# Mutating a minibinder against the archaeal UPF0235 protein AYK25_04275

Target sequence: MTSFTEAIKESKEGALLYLIVAPRSSQTVFPYKFNQWRKSIEIKVASAAKDNKANTEMIETLARFFQLSSNDVIIVNGEKSKEKIVCLRKVSKEIVIEKLKRFIHE

Starting binder sequence: HRLTPAELRARAQRQERGLLRAYERAARRRRLTPAQQEAVREGRRAMLALAEEFRRALEGVEDPEELRSIGAQYYEDLSEEKEEAIHDAREAQ

Co-folded model of the target and the binder:
């Protein structure tokens, strides 16, 4: 069985987080769940707008969750896609896993 | 009682076809503007692309328990994609 930790990889600048974004949710949810076959963590965003507003909502949500500045949450791949890779600067893979563990393994 | 890997894959294909047919029926129940027609085509392409990703994700997976878990998740994902496609088509100008 694939672990949620497969959605998180080390980076020289911090950690990489593999995400799937679902727009037009009734409320913003992160983390929502681990998608096993896509090896990504799901985030639900409330925005119905195209790429820019959903991306901004995602960045702000991640920054709050990981206690980072929005400037330290950088989309590395998939800016126009539901499947995204985001770099979380100044945080280790281990810290990312620690923070997520309480919310996904239920 | 347990399904083989081939049978689990076949079940997922049948579920995919069922969701696509449901989507196309919903799209045909109304007069569509050109923008709505384009949204329907885009939604269909997105659902088919998800099926392609699923097929690739199954390559080399032989454990029936893992196949069943992946198939269930795929069905949920494809169902959500269908609902989003319907929503997008209805909101198109």
């Amino acid at each position: 069985m694939t672990s949620f930790t497969e959605a998180i990889k080390e980076s020289k600048e911090g950690a990489l987080l593999y995400l799937i974004v679902a727009p037009r949710s009734s409320q913003t949810v992160f983390p929502y769940k681990f998608n096993q076959w896509r090896k990504s963590i799901e985030i639900k965003v409330a925005s119905a707008a195209k790429d820019n507003k959903a991306n901004t909502e995602m960045i702000e949500t991640l920054a709050r969750f990981f206690q980072l500045s929005s400037n330290d949450v950088i989309i590395v791949n998939g800016e126009k896609s539901k499947e995204k890779i985001v770099c979380l600067r100044k945080v280790s893979k281990e810290i990312v896993i620690e923070k997520l563990k309480r919310f996904i393994h239920e | 009682h347990r399904l083989t890997p081939a049978e689990l894959r076949a079940r997922a294909q049948r579920q995919e076809r069922g969701l696509l047919r449901a989507y196309e029926r919903a799209a045909r129940r109304r007069r569509l503007t050109p923008a709505q027609q384009e949204a329907v085509r885009e939604g269909r392409r997105a659902m088919l692309a998800l099926a392609e990703e699923f097929r690739r994700a199954l390559e080399g997976v032989e454990d029936p328990e893992e196949l069943r878990s992946i198939g269930a998740q795929y069905y949920e994902d494809l169902s959500e994609e269908k609902e989003e496609a319907i929503h997008d088509a209805r909101e198109a100008q």

All structures and effects described here are model predictions, untested by experiment.

## F54N and Q73A

On this prediction, F54N with Q73A would make binding weaker. In the starting binder, F54 on helix 2 lies against target W37, and Q73 on helix 3 touches target N35 and W37. The variant has no reliable pose, perhaps because both mutations remove surface that covers the tryptophan.

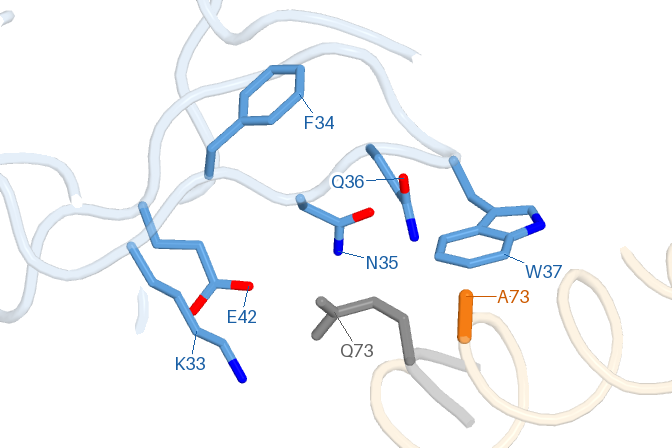
Q73A near target N35 and W37, with the old side chain gray, the new one orange and target residues blue. In every panel, a dashed line is a polar contact in that particular model; the text goes by what most predictions agree on, which may be fewer bonds.

## L50E and Q73Y

Engineered into the starting binder, L50E and Q73Y loosen predicted binding. Binder L50, on helix 2, also touches target W37, and a charged glutamate probably suits that ring less well. The variant cannot be placed with confidence, so the tyrosine's role is unclear.

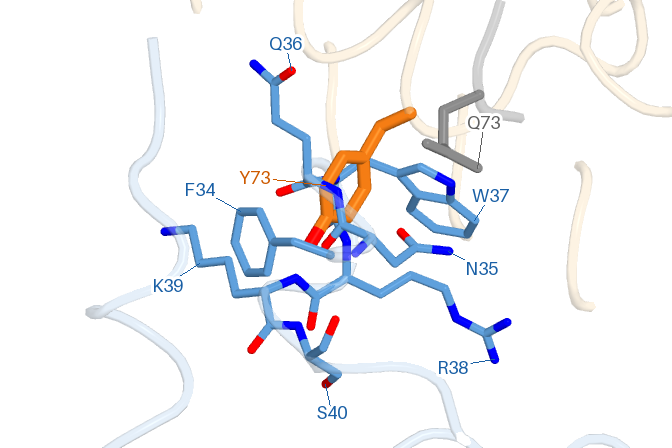
Q73Y, overlaid on the earlier pose, near target N35, Q36 and W37.

## E65A and I70L

The E65A and I70L substitutions greatly enhance predicted affinity. On binder helix 3, I70 touches only target W37, while L70 also reaches target Q36. Binder position 65 makes no lasting contact before or after. Leucine may fit better, and both new residues favor helices, but neither is tested alone. This variant becomes the parent sequence.

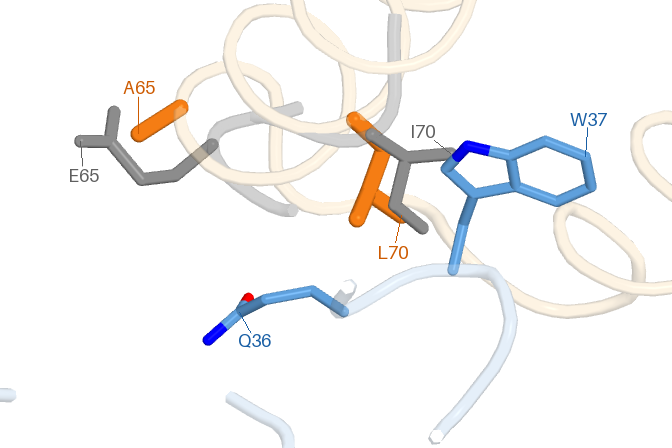
I70L and E65A, with target Q36 and W37.

## E76K and D77E

Modelled binding, given E76K and D77E, drops sharply. On binder helix 3, E76 forms a salt bridge with target K33, and D77 hydrogen bonds to target N35 and W37. No dependable pose emerges. Lysine may repel target K33, while glutamate's extra carbon may misalign the hydrogen bonds.

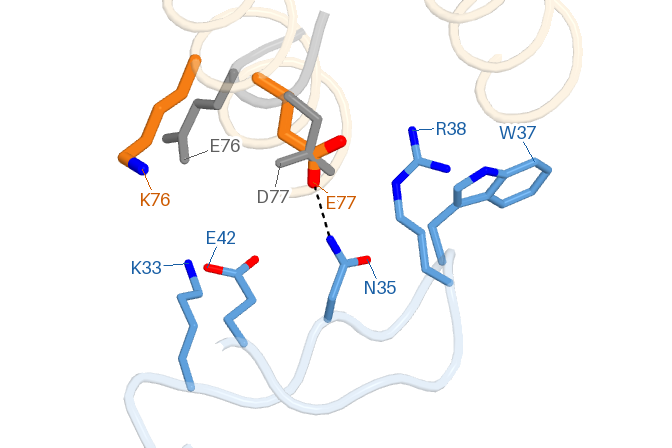
D77E and E76K near target K33, N35 and W37.

## Y74F and H87L

Y74F with H87L is predicted to make binding stronger. Both helix 3 positions keep their partners: binder F74 meets target W37 without the hydroxyl, and L87 rests against target R24. Binder E91 gains a salt bridge to that arginine, while E53 and E84 lose theirs to target R38 and K82, respectively. More nonpolar packing may explain the gain. Both mutations join the parent sequence.

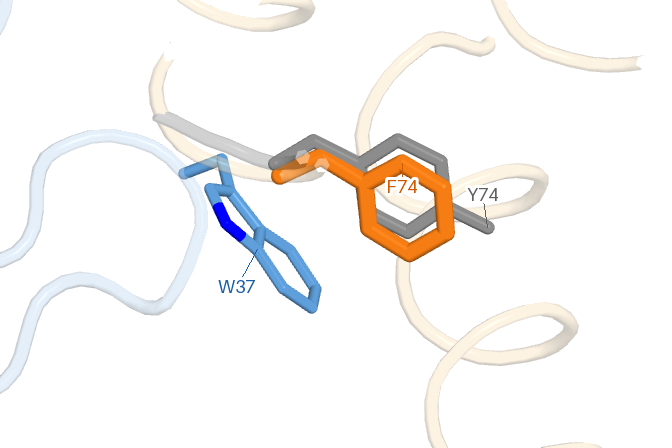
Y74F beside target W37.

## L70F and E76W

Introduced into the parent sequence, L70F and E76W greatly loosen computed binding. Binder F70 touches target Q36 and W37 as leucine does, but W76 only grazes target K33, giving up the salt bridge. One or both aromatic side chains may be too bulky here.

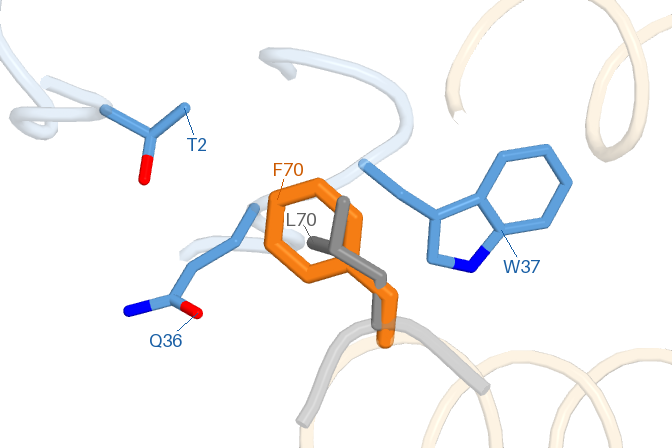
L70F near target Q36 and W37.

## L50Q and F54Y

The L50Q and F54Y substitutions strongly reduce predicted affinity. Both add polar groups where the binder presents hydrocarbon to target W37. The variant has no trustworthy pose, but burying an amide or hydroxyl without a partner is a plausible cost.

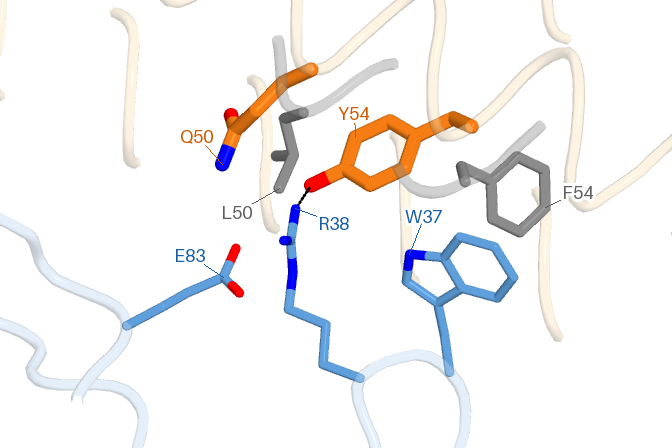
L50Q and F54Y near target W37, R38 and E83.

## E53D and L70E

With E53D and L70E, expected binding falls steeply. Binder E53, on helix 2, leans on target W37 close to target E83, and L70 covers target Q36 and W37. The variant's placement is uncertain. Aspartate keeps the charge with less reach, while glutamate may bring charge into a site suited to nonpolar packing.

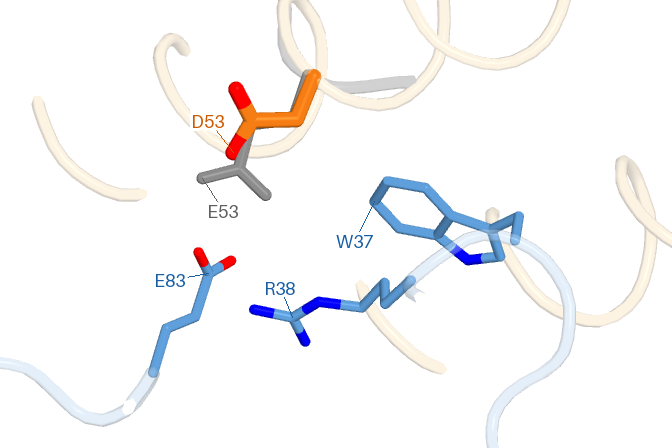
E53D, overlaid on the earlier pose, near target W37, R38 and E83.

## F74Y and L87D

On this prediction, F74Y with L87D would weaken binding. Binder Y74 still meets target W37, but D87 hardly reaches target R24, and binder E84 switches its salt bridge from target R24 to K82. Opposite charge alone apparently does not secure the contact that leucine makes, though the restored hydroxyl may also matter.

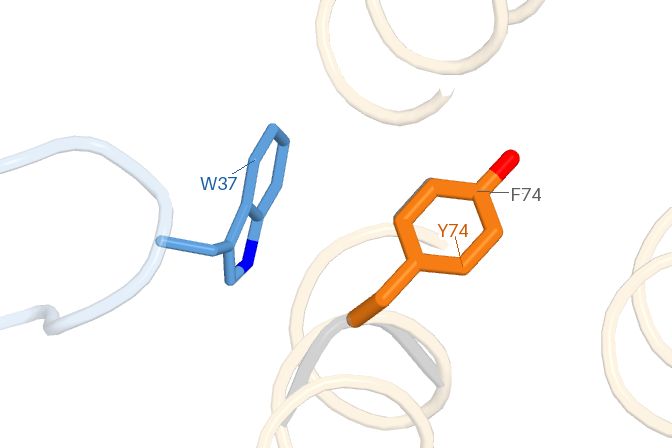
F74Y beside target W37.

## D77M and L87V

Built into the parent sequence, D77M and L87V severely loosen predicted binding. Methionine cannot reproduce the hydrogen bonds from binder D77 to target N35 and W37, and valine has less reach toward target R24 than leucine. Either could explain why no convincing pose appears.

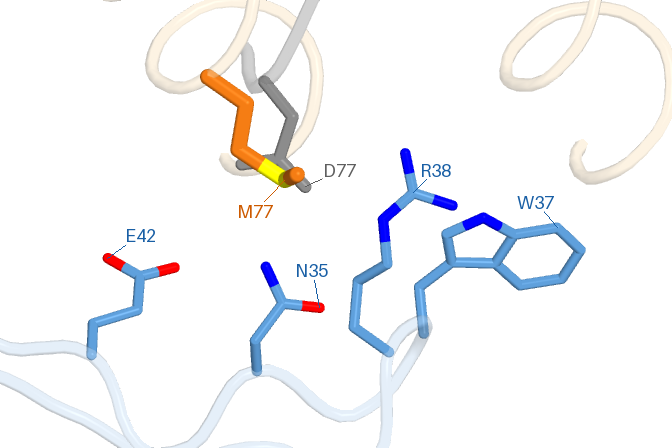
D77M near target N35, W37 and E42.

## A57N and D77T

The A57N and D77T mutations greatly reduce modelled affinity. Binder A57, on helix 2, sits against target W37, where asparagine may be too large or polar. Threonine probably cannot match the carboxylate of D77 in linking target N35 and W37. The bound arrangement is unresolved.

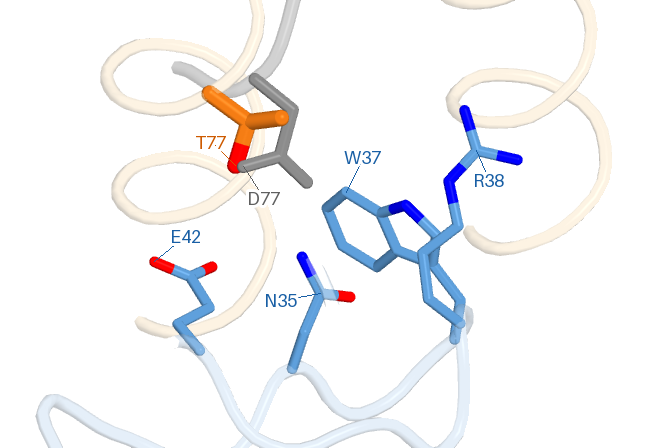
D77T near target N35, W37 and E42.

## L19R and E84Q

Predicted binding, given L19R and E84Q, drops. Binder position 19, on helix 1, has no persistent target contact with either residue. On helix 3, Q84 trades the salt bridge with target R24 for a hydrogen bond and touches target P23, while binder L70 loses target Q36. The missing charge pair may contribute.

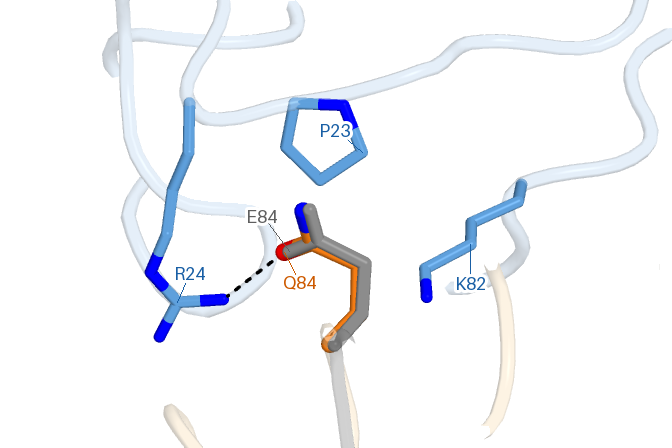
E84Q near target P23, R24 and K82.

## Q73T and E84W

Q73T with E84W is expected to make binding much weaker. Binder T73 hydrogen bonds to target Q36, whose backbone Q73 binds in the parent sequence, but lacks glutamine's packing against target N35 and W37. Binder W84 abandons the bridge to target R24, hydrogen bonds to the backbone of target V21, and touches target V21, A22, P23, A49 and K82.

The binder shifts: its D88 pairs with target K50, and its L50 and L70 leave target W37. The new contacts seemingly cannot repay that lost packing.

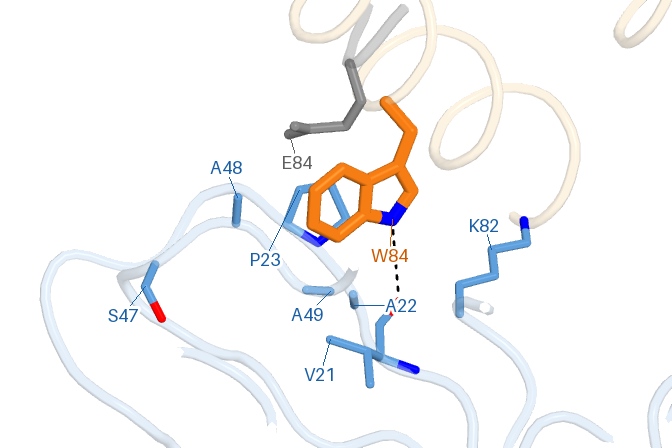
E84W near target V21, A22, P23, A49 and K82.

## E53K and Q73F

Placed in the parent sequence, E53K and Q73F greatly loosen modelled binding. Lysine should relieve the repulsion between binder E53 and target E83, yet no reliable pose results. Phenylalanine cannot make glutamine's hydrogen bond to the backbone of target Q36, which may be part of the cost.

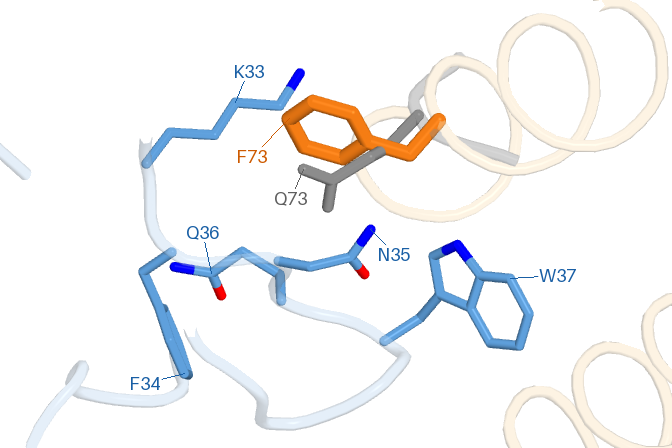
Q73F, overlaid on the earlier pose, near target N35, Q36 and W37.

## E53L and D88W

The E53L and D88W substitutions sharply reduce computed affinity. Binder L53 keeps contact with target W37 and removes the charge near target E83. On helix 3, however, W88 lies against target K50 in place of the salt bridge to target R24, and binder L87 also loses that arginine. Releasing it is a likely cause.

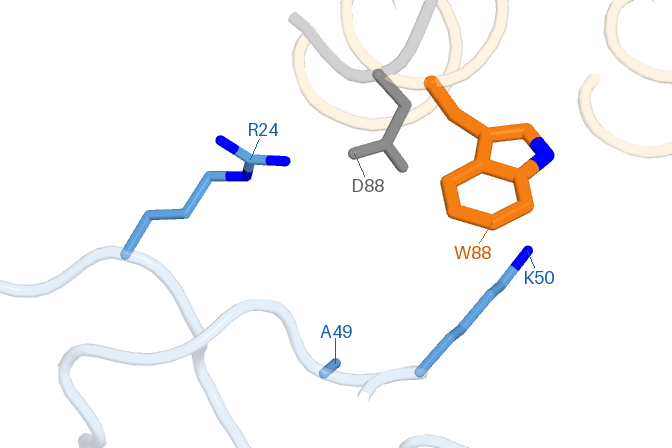
D88W near target R24, A49 and K50.

## A57V and E84K

With A57V and E84K, predicted binding drops heavily. Valine may crowd target W37 where alanine fits, and lysine puts a positive charge where binder E84 pairs with target R24. Without a credible pose, both explanations remain tentative.

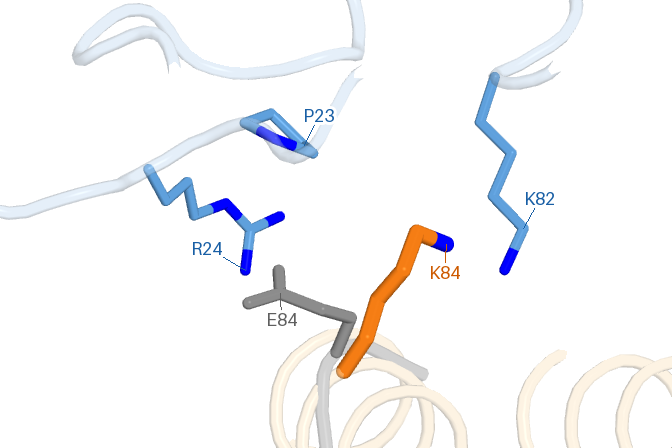
E84K near target P23, R24 and K82.

## L70I and E76Q

On this prediction, L70I with E76Q would leave binding about the same, and the parent sequence is kept. Binder I70 touches target Q36 and W37 just as leucine does, while Q76 loses the bridge to target K33. Unless the mutations offset each other, that bridge is dispensable and either aliphatic residue serves at position 70. The contacts therefore do not fully explain the earlier gain from E65A and I70L.

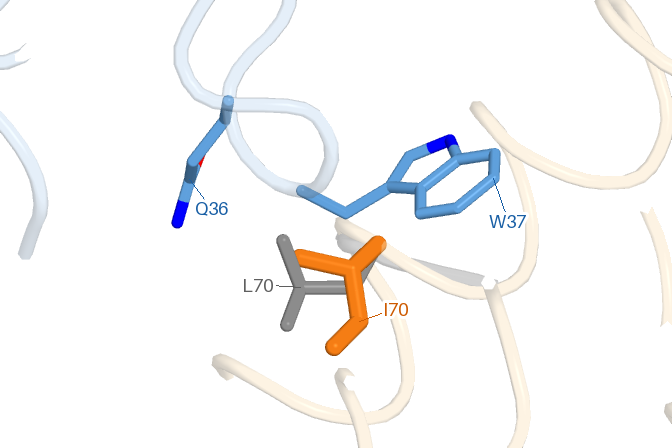
L70I near target Q36 and W37.

## L50W and D77M

Engineered into the parent sequence, L50W and D77M greatly loosen predicted binding. Tryptophan may overfill the space binder L50 occupies beside target W37, and methionine again removes the carboxylate that binds target N35 and W37. The model settles on no clear pose.

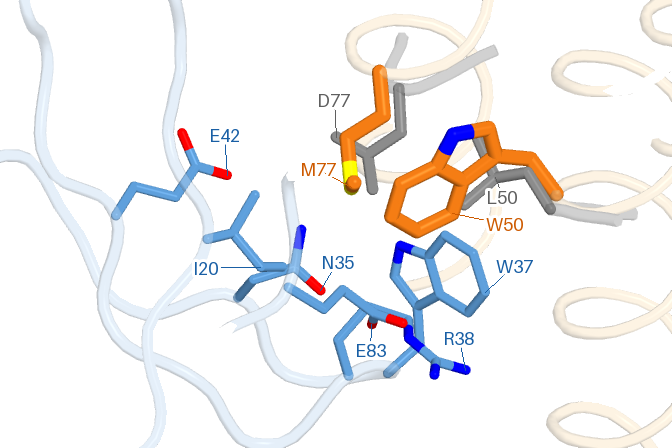
D77M and L50W near target N35, W37 and R38.

## The resulting design

The best design carries E65A, I70L, Y74F and H87L, and is predicted to bind far better than the start, with a confidently modelled interface.

Final binder sequence: HRLTPAELRARAQRQERGLLRAYERAARRRRLTPAQQEAVREGRRAMLALAEEFRRALEGVEDPAELRSLGAQFYEDLSEEKEEAILDAREAQ

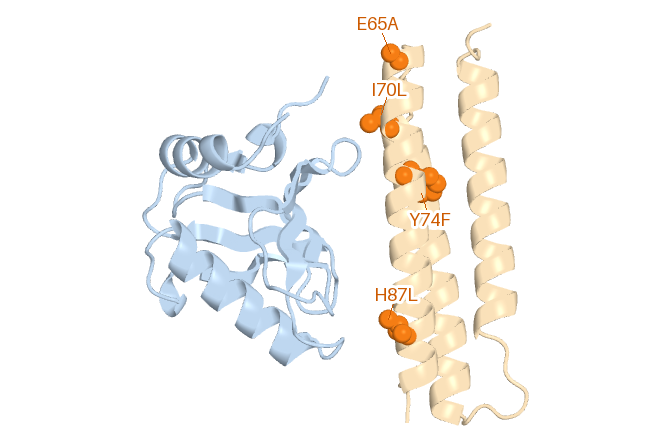
The final complex, with the target pale blue, the binder pale orange and mutated side chains as orange spheres.

## What this target wants from a binder

The predictions favor a largely nonpolar pocket around target W37, built from binder L50, F54, a small A57, an aliphatic residue at 70 and F74, with E53 alongside. They also favor specific polar partners: binder D77 for target N35 and W37, and binder Q73 for the backbone of target Q36. Every variant that replaces either fares worse, although each carries a second mutation.

At target R24, the models prefer leucine at binder position 87, together with acidic side chains at 84, 88 and 91. Binder E81 pairs with target K82 but is never varied, while the bridge from binder E76 to target K33 appears optional.

The predictions argue against added polarity or bulk in the tryptophan pocket, against reversing the binder's acidic contacts, and against large aromatics that gain new contacts while giving up target W37 or R24.